Designing a minibinder against a DUF1801 domain-containing protein

The binder covers a patch of beta strands, along with neighboring loops and part of a helix, on a DUF1801 domain-containing protein from Caulobacteraceae. This surface mixes charged and oily side chains with exposed backbone. All structures here are computed, and every effect on binding is a prediction drawn from them, not a measurement.

Target sequence: MTDFAALRDALILRLRRAAPGMRTVGEGEGGVSLTSDWRSPLKPDAPMWFGGVRVGKAYVSYHLMPVYTHPALAAKISPALRRRMQGKSCFNFKAHDEALFDELEALTREGAALYGQPYPGG

Starting binder, a helical chain of 67 residues: GRVAERVLKEYPDFSPEAREELRSFAKDYGDLEDLIRAYARALKEAEENPEITEDELYQKLGEYYFQ

Each round makes substitutions in the binder and compares the result with the working design, the best one so far.

Round 1. Problem: What happens when Y29W puts a larger ring on helix 2? Solution: The variant is inferior by the score and is dropped. Binder Y29 lies against target V32, S33, W49, G52, V53 and R54, and its side chain hydrogen-bonds to target H63 and the G52 backbone. With tryptophan, the model cannot place the binder reliably. The extra bulk and missing hydroxyl probably suit this enclosed site poorly.

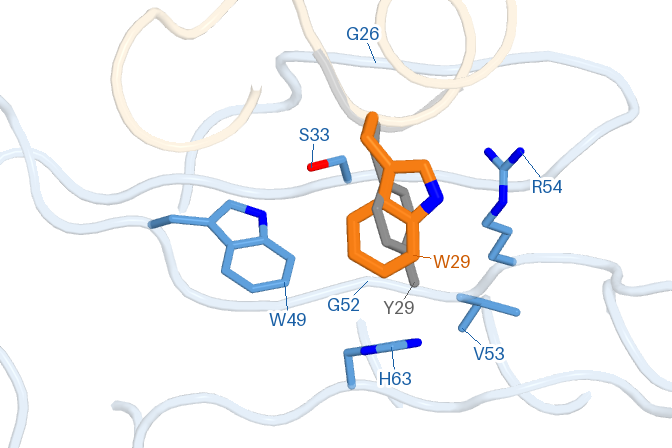
Y29W near target S33, W49, G52, R54 and H63, with the old side chain gray, the new one orange and target residues blue. Dashes in these pictures mark polar contacts in a single prediction; a bond that most other predictions lack is treated as absent in the text.

Round 2. Problem: How does K27R/L35R fare, with arginines on helices 2 and 3? Solution: It comes out behind in the prediction. Binder K27 only grazes target G26 and E27, while L35 rests on target W49. The variant has no dependable bound model. A charge in place of the oily leucine is the likelier cause, though the pair is not separated.

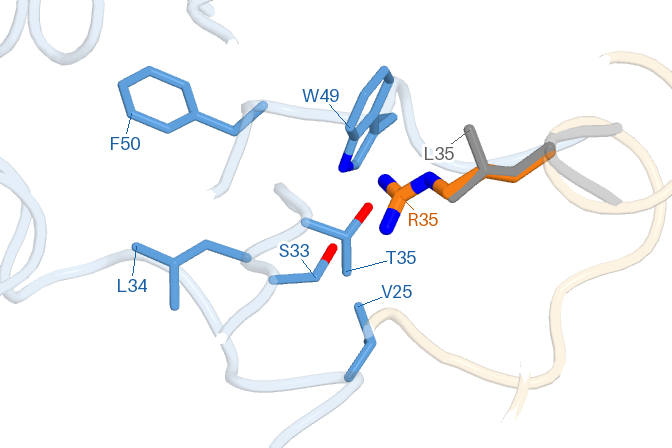
L35R overlaid on the earlier pose, near target V25, S33 and W49.

Round 3. Problem: What follows from D28E/Q59H, a longer acid on helix 2 and a ring on helix 4? Solution: The predicted effect is negative. Binder D28 touches target G30 and forms a salt bridge with target R54, while Q59 hydrogen-bonds to target Q86. The variant's placement is too uncertain to read new contacts. Both replacements remain polar, so reach and shape may be the issue.

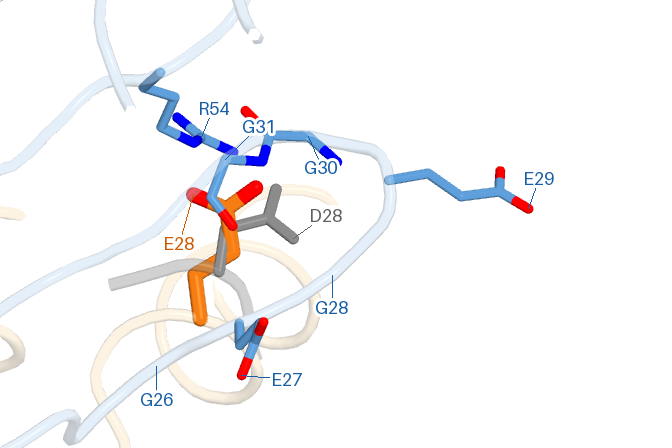
D28E overlaid on the earlier pose, beside target E27, G30 and R54.

Round 4. Problem: What does F66M do near the end of helix 4? Solution: It is superior by the score and enters the working design. Binder F66 sits against target L42, M48, M65, Y68 and T69, and methionine keeps all of these except T69. Elsewhere, binder D28 gains a hydrogen bond to the target G30 backbone. A flexible hydrophobic chain plausibly fits this oily patch more easily than a rigid ring.

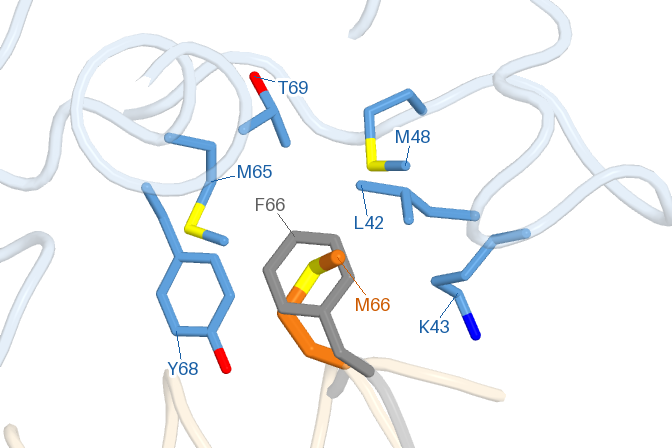
F66M among target L42, M48, M65, Y68 and T69.

Round 5. Problem: How does helix 4 respond to the smaller side chains of D55A/Y65N? Solution: The pair falls far behind in the prediction. Binder D55 hydrogen-bonds to target Y59. Binder Y65 lies against target K43, M48 and W49 and bonds to the W49 backbone. No trustworthy complex emerges for the variant. Alanine has no polar group and asparagine lacks the broad ring, so either loss could matter.

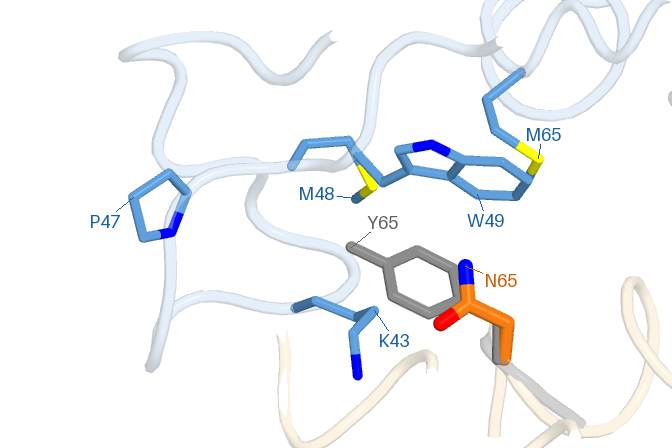
Y65N overlaid on the earlier pose, near target K43, M48 and W49.

Round 6. Problem: What about E54D/Y65F, which removes a methylene and a hydroxyl from helix 4? Solution: The predicted effect is strongly negative, and the binding position becomes uncertain. Binder E54 hydrogen-bonds to the backbone of target K57 and A58, which a shorter acid might not reach. Phenylalanine keeps the ring of Y65 but cannot make its side-chain bond to the target W49 backbone. This round cannot apportion the blame.

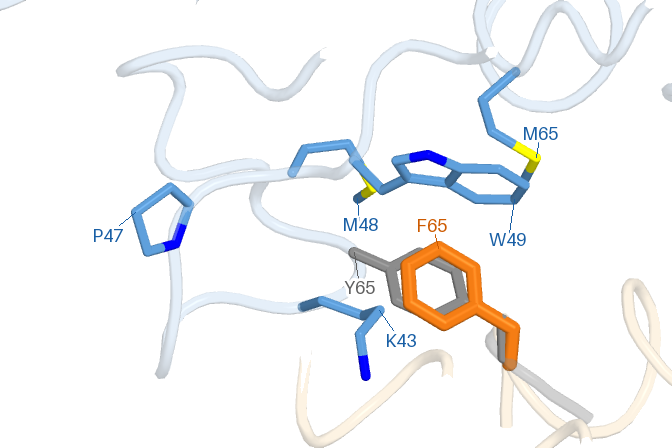
Y65F overlaid on the earlier pose, near target P47, M48 and W49.

Round 7. Problem: Where does Y58A/Y65I, with two aliphatic residues on helix 4, leave the design? Solution: It is inferior by the score. Binder Y58 covers target S61, H63 and C90, a span too wide for alanine, and isoleucine offers neither the ring nor the hydroxyl of Y65. Again the model settles on no arrangement. Every replacement of Y65 has fared poorly, though always alongside another substitution.

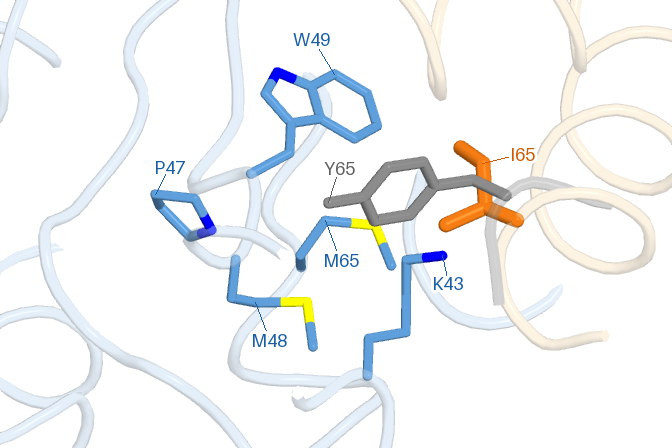
Y65I overlaid on the earlier pose, near target K43, M48 and W49.

Round 8. Problem: What is the effect of E21G/D34L, removing acids from helices 2 and 3? Solution: The variant comes out behind in the prediction, without a reliable pose. Binder E21 pairs with target R54 and D34 with target K43, and neither replacement can form a salt bridge. Glycine may also loosen the helix, while leucine puts an oily group beside a charge, so lost pairing need not be the cause.

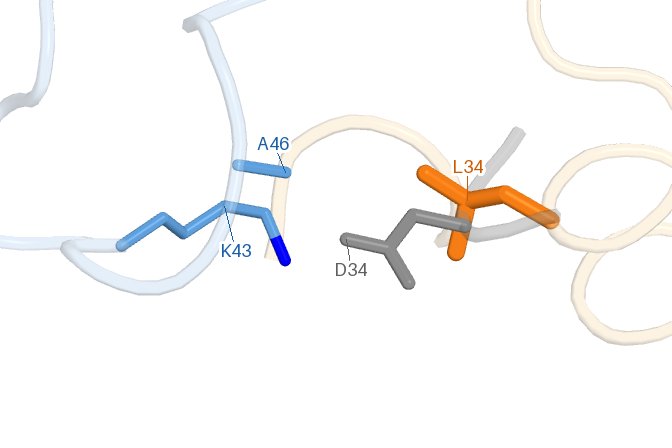
D34L overlaid on the earlier pose, beside target K43 and A46.

Round 9. Problem: What does Y58F/Q59D do in the middle of helix 4? Solution: It is far superior by the score, and both substitutions are kept. Binder Y58 lay on target S61, H63 and C90; F58 instead meets target R54, and its backbone bonds to target H63. Binder Q59 bonded to target Q86, whereas D59 hydrogen-bonds to target Y59 and N92. Binder D55 gains a salt bridge to R54, while F25 leaves that arginine. The helix seems to resettle into a better polar network, but neither substitution can be credited alone.

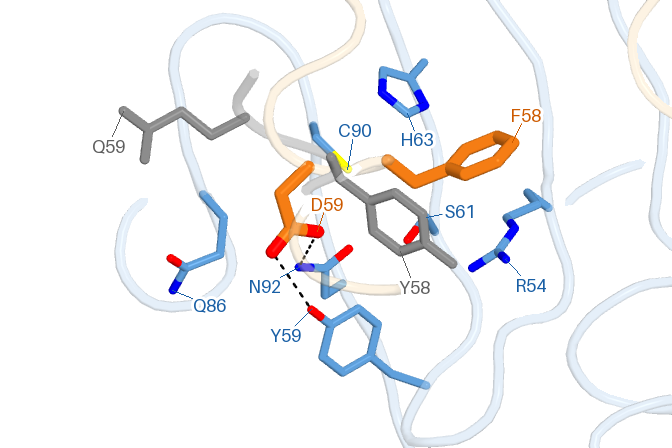
Y58F/Q59D with target R54, Y59, H63, Q86 and N92.

Round 10. Problem: How does E21N/L57A, on helices 2 and 4, compare? Solution: The predicted effect is positive, so both are carried forward. By now binder E21 only brushes target R54, and N21 makes no lasting contact. Binder position 57 has none before or after. Elsewhere, binder Y29 regains target V32 and bonds to the target V53 backbone, while the D59 backbone bonds to target H63. Any benefit looks indirect, since the substituted residues' contacts do not explain it.

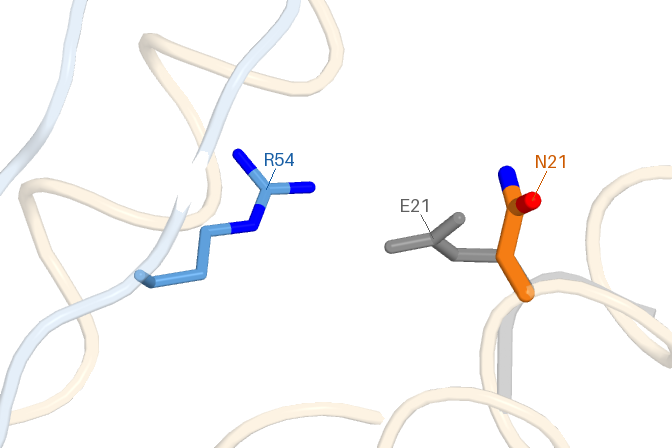
E21N with target R54.

Round 11. Problem: What comes of L32A/E54D, shortening side chains in a loop and on helix 4? Solution: The prediction is about level, and the working design stays. Binder A32 loses leucine's contact with target V25. Binder E54 now has a salt bridge to target R54, whereas D54 merely skims target K57. Binder N21 and F25 pick up R54, perhaps compensating. That E54D is tolerated here points toward Y65F in round 6, although the surrounding design has changed.

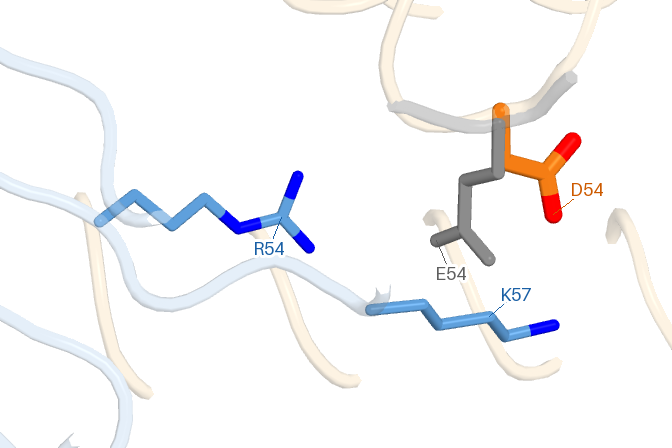
E54D near target R54 and K57.

Round 12. Problem: What happens with D28M/F58K, an oily chain on helix 2 and a base on helix 4? Solution: The variant is far inferior by the score. Binder M28 keeps aspartate's backbone bond to target E27 and its contact with G30, but loses G28. Binder F58 covers target R54, S61 and H63; K58 retains only R54, placing positive charges close together. Binder Y29 also slips off target W49 and G52. Repulsion is a plausible cause, though D28M may contribute.

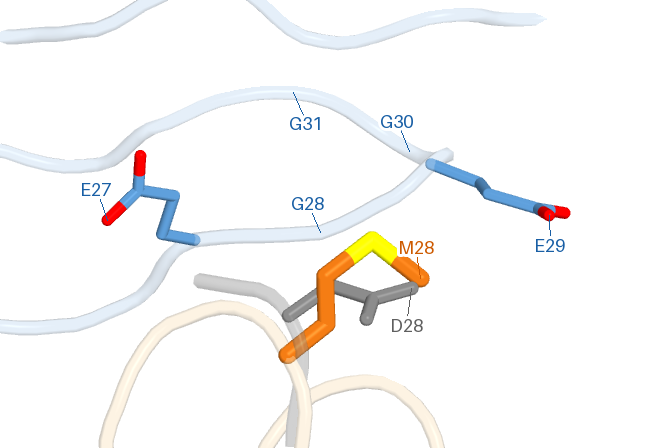
D28M beside target E27, G28 and G30.

Round 13. Problem: How does L32I/D55Q fare, with a branched isomer in the loop and an amide on helix 4? Solution: It comes out ahead in the prediction and becomes the working design. Binder I32 touches target V25, as leucine did. Q55 gives up aspartate's salt bridge to target R54, keeps the bonds to the target K57 and A58 backbone, and adds one to the target Y59 backbone. Binder D59 gains a bond to target S61, while Y29 loses target V53. Glutamine's reach and ability to both donate and accept hydrogen bonds may suit this exposed backbone, though it is not tested alone.

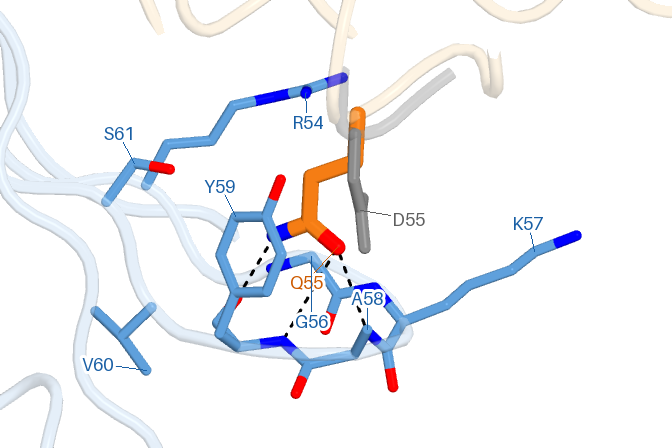
D55Q with target R54, K57, A58 and Y59.

Round 14. Problem: What does F58H/L61Q do by making helix 4 more polar? Solution: It lands far behind in the prediction. Binder H58 holds target R54 but loses phenylalanine's contacts with S61 and H63. Binder L61 rests on target W49, whereas Q61 meets H63 instead. Binder Y65 also loses a bond to the target P47 backbone. Together, the substitutions appear to remove useful hydrophobic cover from the center of the site.

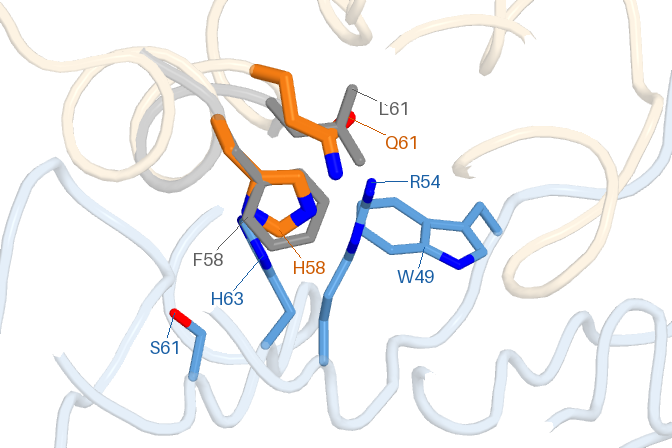
F58H/L61Q with target W49, R54, S61 and H63.

Round 15. Problem: What results from D34N/G62P, an amide on helix 3 and a proline in helix 4? Solution: The predicted effect is roughly neutral, and neither is adopted. Binder D34 rests against target K43, which N34 hardly reaches. P62 presses on target W49, H63 and M65, where glycine made only glancing contact. Binder Y29 regains a bond to H63, but Y39 loses its bond to target R54. The added packing may be offset by these losses or by proline's strain on the helix.

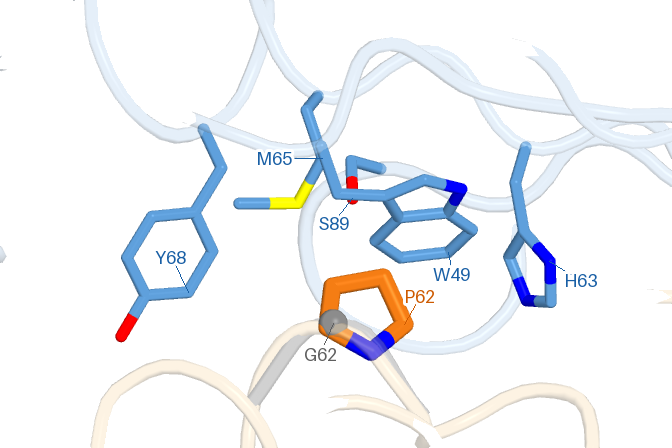
G62P near target W49, H63 and M65.

Round 16. Problem: How do the asparagines of Q55N/M66N perform on helix 4? Solution: The pair is far inferior by the score, and no credible pose is found. Binder N55 is shorter than glutamine and may miss the backbone of target K57 to Y59, although the equally short aspartate was workable. N66 puts a small polar group where methionine meets target L42, M48, M65 and Y68, which seems the greater mismatch.

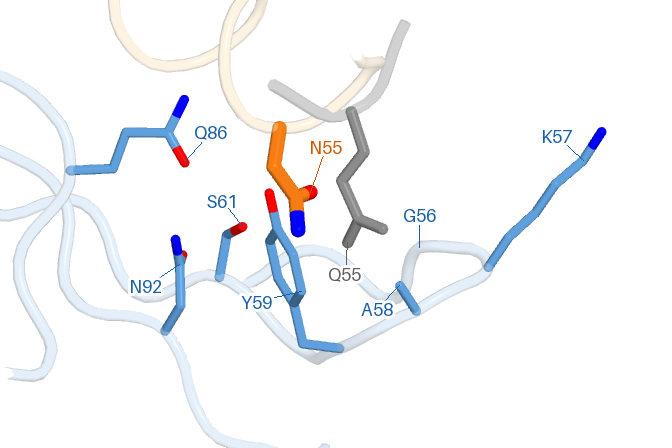
Q55N overlaid on the earlier pose, near target K57, A58 and Y59.

Round 17. Problem: What do the aromatic rings of L35F/E63W bring to helices 3 and 4? Solution: The predicted effect is strongly negative. Binder F35 touches target W49, as leucine does. Binder E63 lies along target G87 and K88 and bonds to the K88 backbone, but W63 abandons that loop and only grazes target Y68. Binder Y29 loses its bond to the target G52 backbone, and F58 leaves target S61. The lost loop contact may matter, as may crowding from either ring.

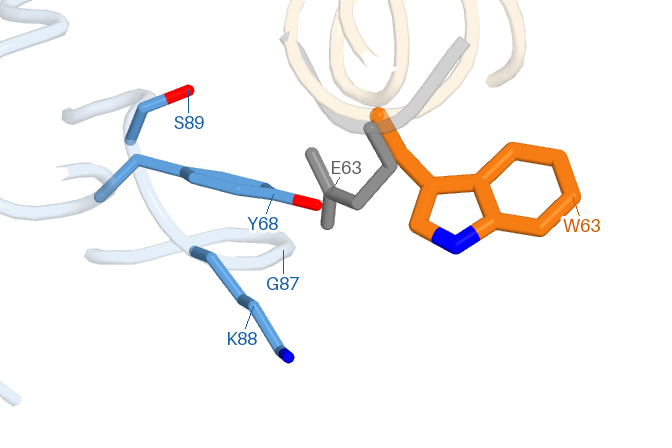
E63W near target Y68, G87 and K88.

The best design overall is the one from round 13, carrying E21N/L32I/D55Q/L57A/Y58F/Q59D/F66M. It comes out far ahead of the start in the prediction, with a confidently modeled interface.

Final binder: GRVAERVLKEYPDFSPEARENLRSFAKDYGDIEDLIRAYARALKEAEENPEITEQEAFDKLGEYYMQ

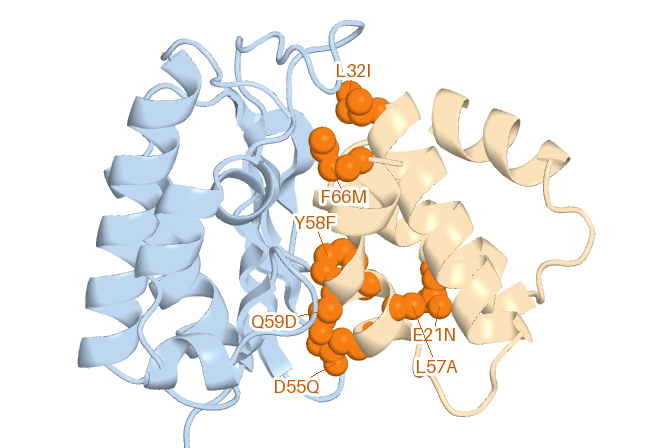
The whole final complex, with the target pale blue, the binder pale orange and the side chains that differ from the start as orange spheres.

What does this target want from a binder? The predictions favor tyrosine at binder position 29, against the strands around target S33 and G52, and flexible methionine at 66, on the oily patch of target L42, M48, M65 and Y68. These are the preferences tested singly. Paired substitutions suggest keeping tyrosine at 65 and leucines at 35 and 61 around target W49, with phenylalanine at 58 over target R54, S61 and H63.

Around this hydrophobic center, the predictions favor well-placed polar groups: glutamine at 55 for the backbone of target K57 to Y59, aspartate at 59 for target Y59, S61 and N92, aspartate at 28 beside target G30, and glutamate at 63 for the target K88 backbone. Binder positions 21, 32, 34, 54 and 62 appear more tolerant. The predictions argue against a positive charge beside target R54, polar replacements at the oily contacts, and larger rings at binder positions 29, 35 and 63.